Designing a minibinder against lactoylglutathione lyase

A tryptophan sits in a loop of lactoylglutathione lyase, flanked by a glutamate and a lysine, next to strands that carry both hydrophobic and charged side chains. This is the site addressed by a 92-residue minibinder. Everything said here about structures and binding outcomes comes from computational prediction, with nothing measured.

Target sequence: MSETQGYVFNHTMLRIKDPEASNKFYQDVLGMSLVRKLDFEEWKFSLYFLAYLEEGEKVPSEEKANAAYTFGRQSVLELTHNWGTEKEDGAVYHDGNSDPRGFGHICVSVPDIKKACERFEKLGVEFQKKLGEGGMKNIAFIKDPDNYWIEIVQKDLM

Starting binder sequence: GEKIVKLDEKRKTLEIELNEDTTVELYPDRKDPNTWNGSIYVNYLGNIYGPQRVFKFSKEEVEELIELARKGELEKARKRARELIQEKLEKR

The predicted pose of the binder on its target:
């Protein structure tokens, strides 16, 4: 136990087809904040680091402090855009939930899942599983623009 | 610098420094024996970012790079790797 003290589950990375669509989804629909952005023009890819900020939480603006913050906190989502994928026809990335299966989903915990899912429906968010459907009546799955699954839970209803 | 090309015969990997900040790691594709993957690792102000960008290489392209490395023609291997990546970035 002491050998892993200070370990943090820092981030998960998802490759995205279209950064305009994905950033709108994660920032406007899910309400995450952009905490770090990197553009590697020579190799034509960009990184977007997103997180939920606590009240009063400050994101450092100085480069070294921002990097330490981004890689030091829990619960960061990294979106990776390889330039040009947004111009490709159809799906670019596999979501892991059909054969061959792999990575399944990320999860967002919300304080009021009924209210959250009602809001998602009003916003036209695509569901893989609506609240109240199937055997797991207290959870939902929504999809992001790349069809990645996002589990929605309310911790006191699990 | 001195170790701009690193060939590991046991692991079947070839690492090439593309410039002072960037390395490509070449390794065989698990599913297609005629394809290799080239993962990009970028050092930006002391932090390494990779492998978010991955290029596909043919077996023939990598065999050329390996041959150059074995002959000790390390700068030629580096230049050729950069050319191949530029071609992939500029794909018709």
């Amino acid at each position: 136990m002491s050998e892993t003290q200070g370990y943090v589950f820092n981030h998960t990375m998802l490759r995205i087809k279209d950064p305009e669509a994905s950033n709108k989804f994660y920032q406007d629909v899910l309400g995450m904040s952009l905490v770090r952005k990197l553009d590697f023009e020579e190799w034509k890819f960009s990184l977007y680091f997103l997180a939920y900020l606590e009240e009063g939480e400050k994101v450092p603006s100085e480069e070294k402090a921002n990097a330490a913050y981004t890689f030091g906190r829990q619960s960061v989502l990294e979106l990776t855009h390889n330039w040009g994928t947004e111009k490709e026809d159809g799906a670019v990335y596999h979501d892991g939930n059909s054969d061959p299966r792999g990575f399944g989903h990320i999860c967002v915990s919300v304080p009021d899942i009924k209210k959250a899912c009602e809001r998602f429906e009003k916003l036209g968010v695509e569901f893989q599983k609506k609240l109240g459907e199937g055997g797991m009546k207290n959870i939902a799955f929504i999809k992001d623009p790349d069809n990645y699954w996002i589990e929605i839970v309310q911790k006191d209803l699990m | 610098g001195e170790k701009i090309v690193k060939l590991d015969e046991k692991r079947k990997t070839l690492e090439i420094e593309l410039n002072e900040d960037t390395t490509v790691e070449l390794y065989p594709d698990r599913k297609d024996p005629n394809t290799w993957n080239g993962s990009i690792y970028v050092n930006y102000l002391g932090n390494i970012y990779g492998p978010q960008r991955v290029f596909k290489f043919s077996k023939e392209e990598v065999e050329e790079l390996i041959e150059l490395a074995r002959k000790g023609e390390l700068e030629k291997a580096r230049k050729r790797a950069r050319e191949l990546i530029q071609e992939k970035l500029e794909k018709r």

In the starting model, binder L18, T22, I40, I85 and L89 surround the tryptophan, target W43. Binder V42, Y44 and Y49 lie against the patch around target F40, while P51, Q52 and R53 reach toward target R15, E78 and N82. All replacements are in the binder. Each variant is built on the running best and carried forward only if predicted to improve on it.

For L18->Y + K31->F + Y44->H + L45->R, predicted binding moves sharply downward. The new loop arginine forms a salt bridge with target E63, and Y18 still rests on target W43. However, H44 keeps target F40 while losing L38, and binder N19 loses its hydrogen bond to target E42. The salt bridge apparently cannot offset the losses, though no single replacement can be blamed.

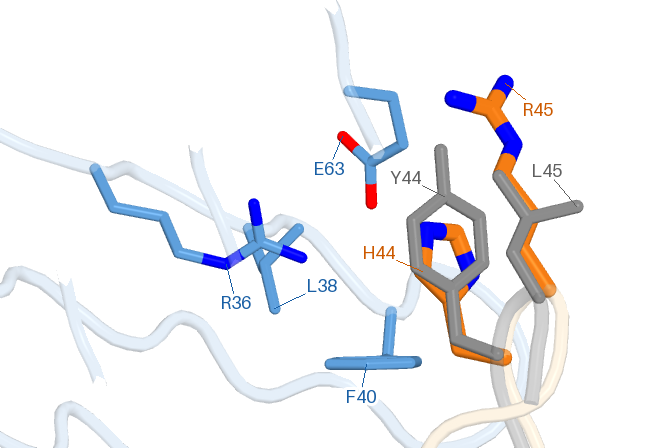
Y44->H and L45->R near target R36, L38, F40 and E63, with old side chains gray, new ones orange and target residues blue. Throughout, dashed lines are the polar contacts of just the one model drawn; the discussion ignores those that don't recur across predictions.

With L18->Y + Q52->M + R53->K + L89->P in place, the binder is predicted to underperform the running best. M52 keeps the glutamine's packing but loses hydrogen bonds to target E78 and R15, and K53 only grazes the surface that arginine engaged. P89 leaves target W43 and K44, and proline may also disturb the binder's second helix.

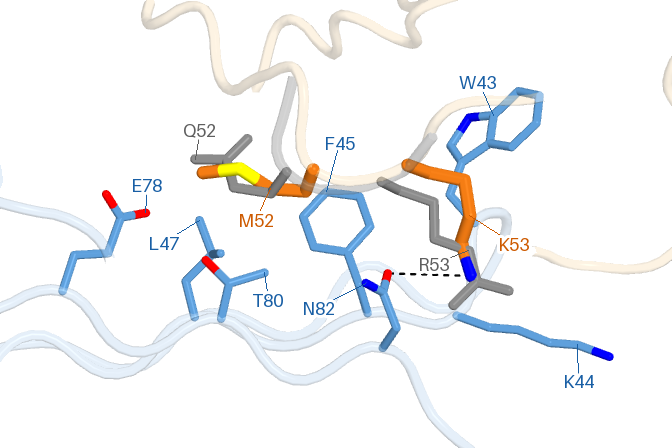
Q52->M and R53->K among target W43, K44, F45, L47, E78, T80 and N82.

The N19->H + R82->Y variant is a better predicted binder than the running best, and both replacements are carried forward. H19, on the second strand, keeps the hydrogen bond to target E42 and adds packing against E42 and W43. On the second helix, Y82 replaces an arginine that had no stable contact, bonding to target E42 and leaning on W43. Both rings pair a flat face with a polar group, which plausibly suits a tryptophan beside a glutamate.

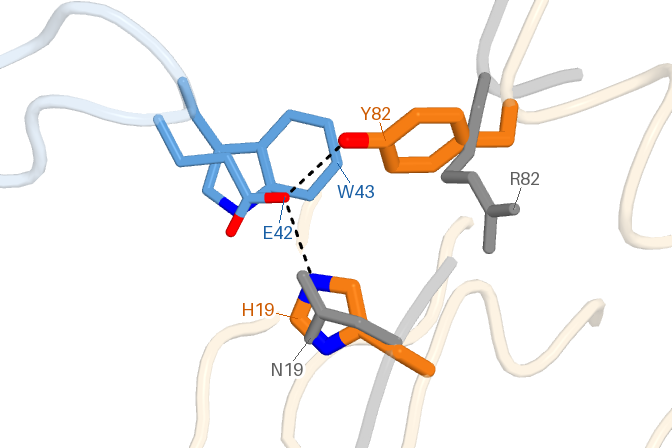
N19->H and R82->Y beside target E42 and W43.

For T22->I + Q52->W + R53->L + I85->T, the predicted direction is steeply downward. I22 lacks the hydroxyl that bonded to target W43. The bulky W52 reaches target M13 but gives up F45, L47 and the bond to E78, while L53 retains only packing on target N82. Lost polar contacts and crowding at the binder loop could both contribute.

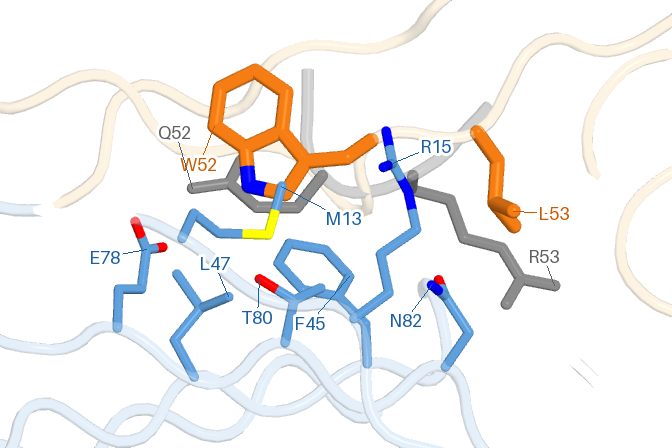
Q52->W and R53->L among target M13, R15, F45, L47, E78, T80 and N82.

With Q52->I + I85->V, the binder is expected to fall far short of the running best. I52 touches target F45 and T80 but loses L47 and the bonds to R15 and E78, and neighboring binder R53 loses its hydrogen bonds too. V85 still meets target W43. The contacts suggest that a branched hydrophobic residue fits this loop poorly, although the shorter helix residue may share the cost.

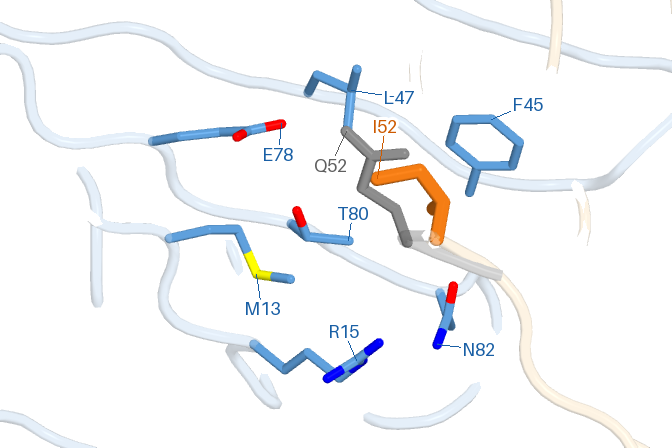
Q52->I with target M13, R15, F45, L47, E78, T80 and N82.

The I48->V + Q52->N variant is modelled as a better binder and becomes the running best. Asparagine, a methylene shorter than glutamine, preserves the packing on target F45, L47 and T80 and the bonds to R15 and E78, and adds a hydrogen bond to T80. Binder position 48 makes no lasting contact either way, so a neater fit at 52 is the likelier explanation, though it is not isolated.

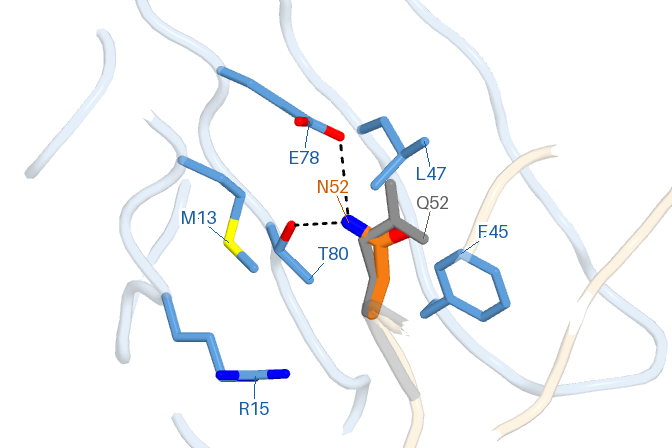
Q52->N with target M13, R15, F45, L47, E78 and T80.

Y44->N + I85->M sends predicted binding downward. On the fourth strand, the small polar N44 reaches target F40 but no longer L38, whereas tyrosine spanned both. M85 stays on target W43, but binder H19 slips off it. Thinner cover of either hydrophobic surface could account for the decline.

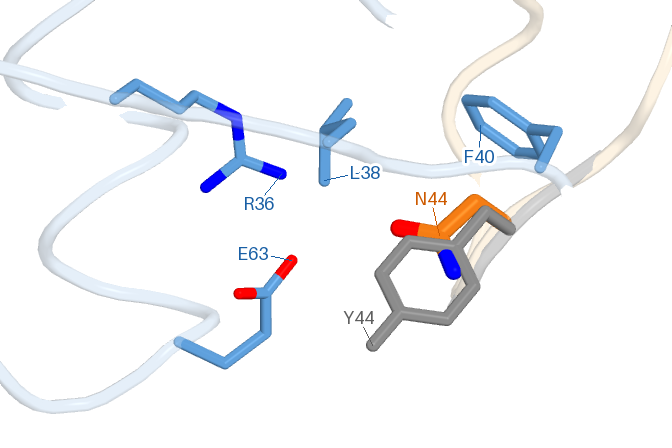
Y44->N near target R36, L38, F40 and E63.

With K3->E + K31->R + N47->I + E90->A in place, the binder is predicted to outperform the running best, and all four are kept. In a binder loop, R31 settles against target P100, which lysine only brushed. I47 lightly touches target F71 as well as A67, while E3 and A90 have no steady contact. These small peripheral changes do not clearly explain the gain.

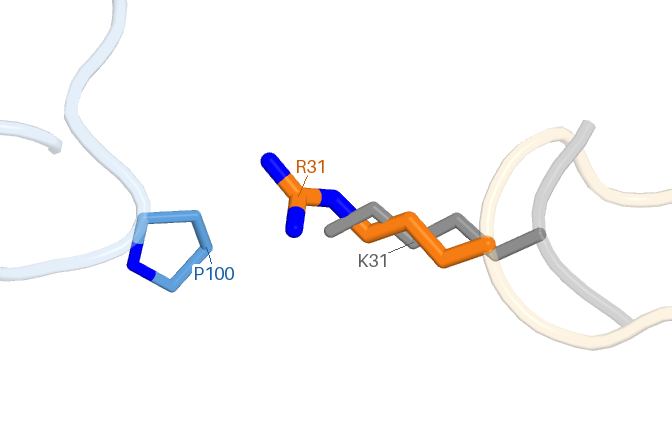
K31->R beside target P100.

The Y44->L + Y49->T + Q86->R + R92->A variant is a worse predicted binder than the running best. On the fifth strand, Y49 bonded to target R36 and covered L38, F40, L47 and F71; threonine reaches only F40. L44 loses target F40, and A92 loses target G84. A new bond from R86 to the backbone of target E42 seems too little to make up for the uncovered surface.

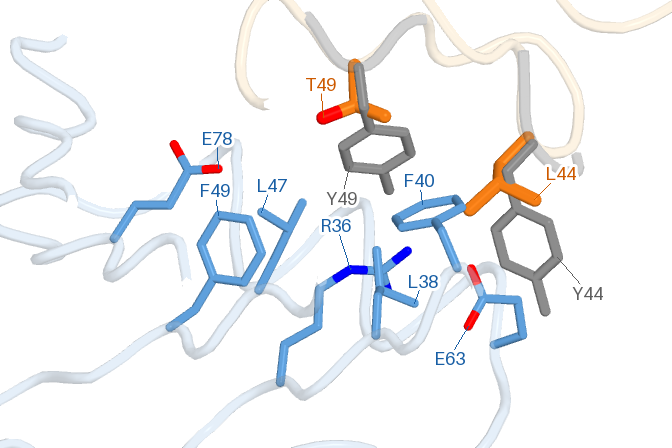
Y49->T and Y44->L among target R36, L38, F40, L47, F49, E63 and E78.

For V42->K + Y49->F + Q86->R + L89->R, computed binding drops a long way. K42 brings a charge against target F40 and loses F45. F49 preserves the ring's packing but cannot bond to target R36. R89 trades target W43 for contacts with E42, and R86 finds no stable partner. Charges in hydrophobic positions are a plausible cause, as is the missing hydroxyl.

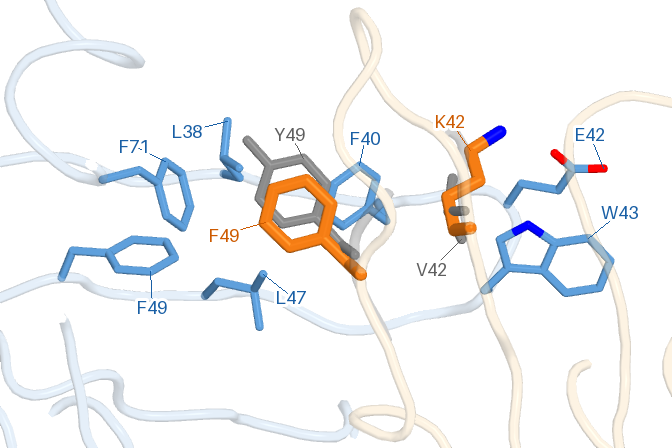
Y49->F and V42->K among target L38, F40, E42, W43, L47, F49 and F71.

With I40->M + L89->W, the binder is predicted to underperform the running best by a wide margin. Both new side chains keep their predecessors' partners, including target W43. Yet binder H19 loses that tryptophan, and N52 loses target L47 and E78. Extra bulk around the tryptophan may displace other parts of the interface.

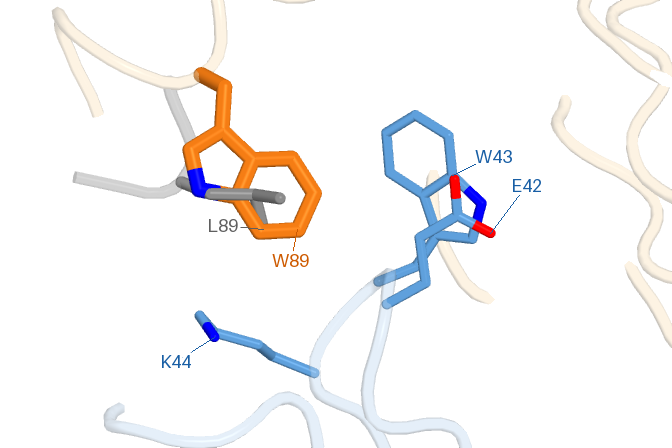
L89->W beside target E42, W43 and K44.

The L18->V + H19->N + Y44->M + Y49->F variant is modelled as a far worse binder than the running best. Returning to N19 keeps the bond to target E42 but removes the packing on E42 and W43, and F49 again forfeits the bond to target R36. V18 and M44 retain their partners, though binder V42 and L45 lose target F45 and E63, respectively. Several modest losses may be adding up.

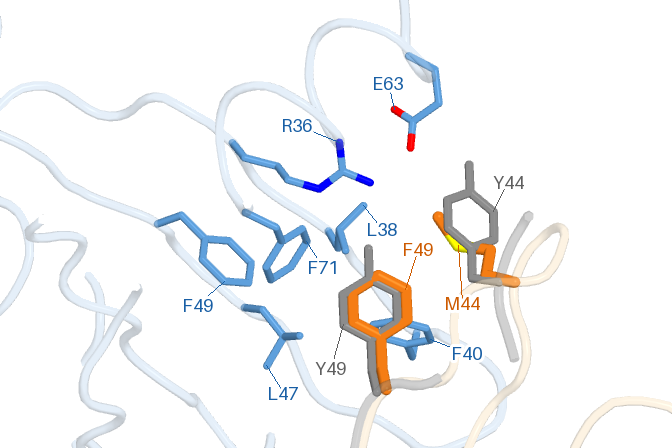
Y49->F and Y44->M among target R36, L38, F40, L47, F49, E63 and F71.

For T22->M + Y82->F, the direction of predicted binding is downward. Both residues still lie against target W43, but each lacks a hydroxyl: M22 loses the hydrogen bond to target W43, and F82 the one to target E42. This suggests that the target loop favors polar partners alongside hydrophobic cover, with the share of each replacement unresolved.

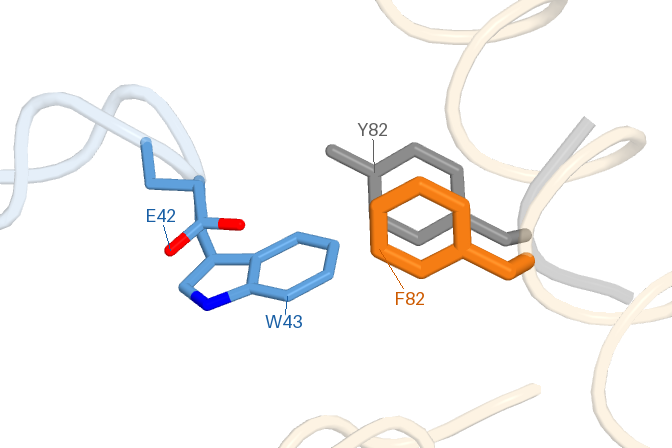
Y82->F beside target E42 and W43.

With R31->K + N52->D in place, the binder is expected to trail the running best. Aspartate keeps asparagine's packing and its bonds to target R15 and T80, but places a negative charge beside target E78, where the amide donated a hydrogen bond. Repulsion is a likely cause, although K31 also loosens the contact with target P100.

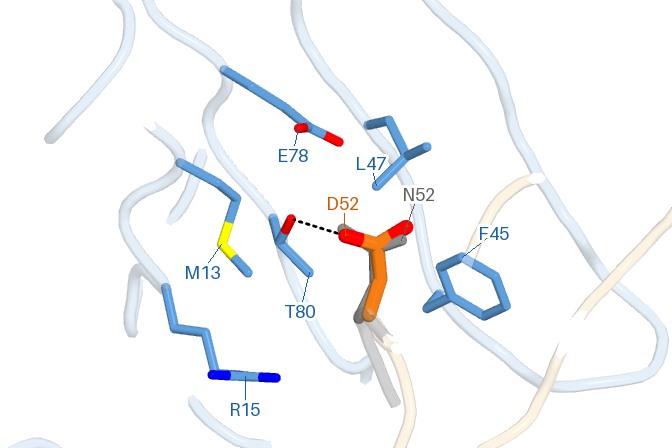
N52->D with target M13, R15, F45, L47, E78 and T80.

The K6->V + N52->A variant is predicted to bind about as well as the running best, and is not kept. A52 gives up target L47, E78 and T80, but still touches F45 and bonds through its backbone to R15 and now N82. Binder Y49 and R53 gain contacts, while V6 has no steady partner. The amide at 52 therefore looks dispensable when a small neutral residue lets the backbone engage.

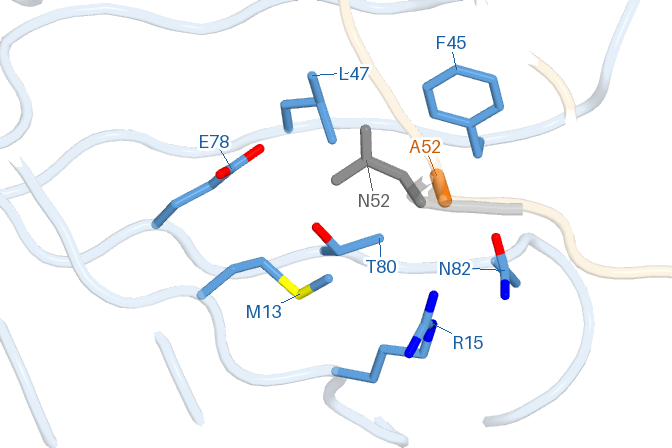
N52->A with target M13, R15, F45, L47, E78, T80 and N82.

Y44->R + P51->D takes predicted binding sharply downward. R44 abandons target L38 and F40, and D51 touches target N82 but loses proline's backbone bond to R15. Binder T22, V42 and Y49 lose contacts as well. Such scattered losses suggest a shifted pose, perhaps from putting a charge on the hydrophobic patch, loosening the loop, or both.

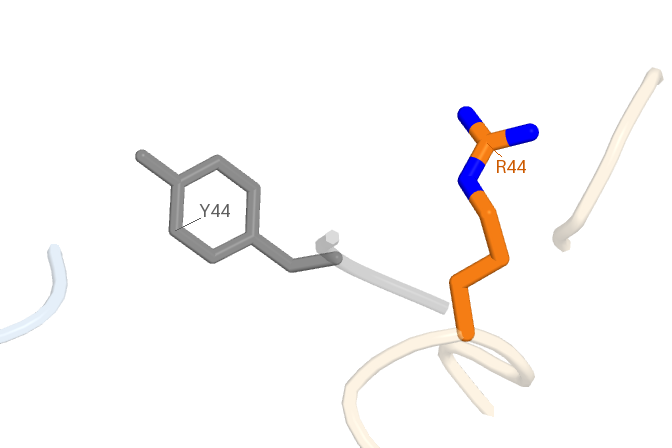
Y44->R, with the old binder laid onto the new pose and no target residue close enough to draw.

With L18->E + L89->K, the binder is computed to perform far below the running best. E18 remains against target W43, setting a carboxylate where leucine offered a nonpolar surface. K89 leaves that ring and bonds to the backbone of target E42. The tryptophan's enclosure probably suffers from having charged residues in its lining.

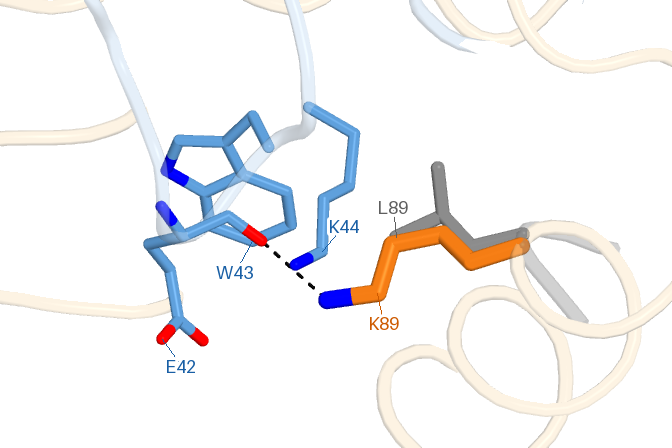
L89->K beside target E42, W43 and K44.

The R31->F + V54->A variant is about as good a predicted binder as the running best, which stays unchanged. F31 has no stable contact with target P100, A54 loses a faint touch on target R15, and binder R53 loses its bond to the backbone of target K44. None of these contacts appears essential.

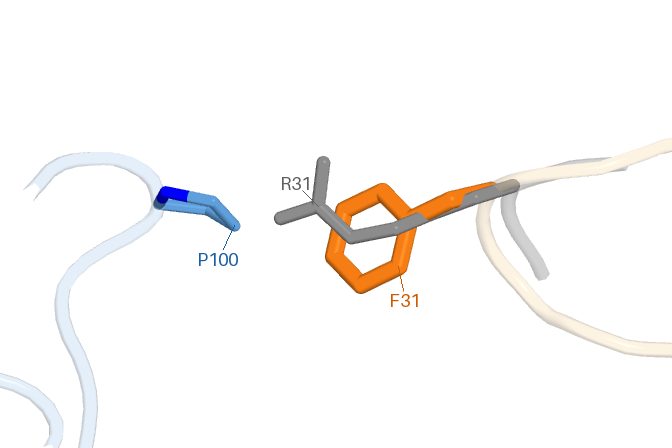
R31->F near target P100.

The best design overall carries K3->E + N19->H + K31->R + N47->I + I48->V + Q52->N + R82->Y + E90->A. It is predicted to bind far better than the starting design, and its interface is modelled with confidence.

Final binder sequence: GEEIVKLDEKRKTLEIELHEDTTVELYPDRRDPNTWNGSIYVNYLGIVYGPNRVFKFSKEEVEELIELARKGELEKARKRAYELIQEKLAKR

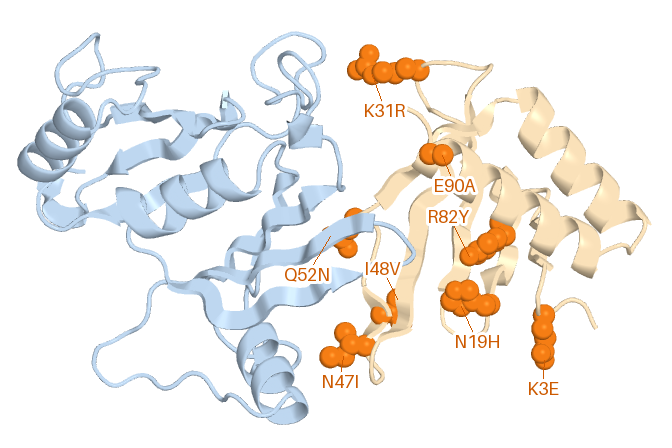
The final complex, with the target pale blue, the binder pale orange and side chains that differ from the start as orange spheres.

The predictions favor a close-fitting enclosure for target W43, with aliphatic side chains at binder L18, I40, I85 and L89. Around them, binder H19, T22 and Y82 combine packing with hydrogen bonds to target E42 or W43. Variants that add charge or bulk to the aliphatic lining, or remove those hydroxyls, fare worse. Because replacements always come in groups, each preference for a single position is an inference.

Over target L38 and F40, the predictions favor a small hydrophobic residue at binder 42 and tyrosines at 44 and 49, the latter also bonding to target R36. Every variant that alters these positions loses ground, even when it gains a salt bridge or hydrogen bond elsewhere.

Near target R15, E78 and T80, the favored binder loop keeps P51 and R53 around a small neutral residue at 52, either asparagine or alanine, whose backbone bonds to target R15. Larger hydrophobic residues and a negative charge are best avoided there. Binder positions 6, 31 and 54 appear more tolerant, and leave room for change at little predicted cost to binding.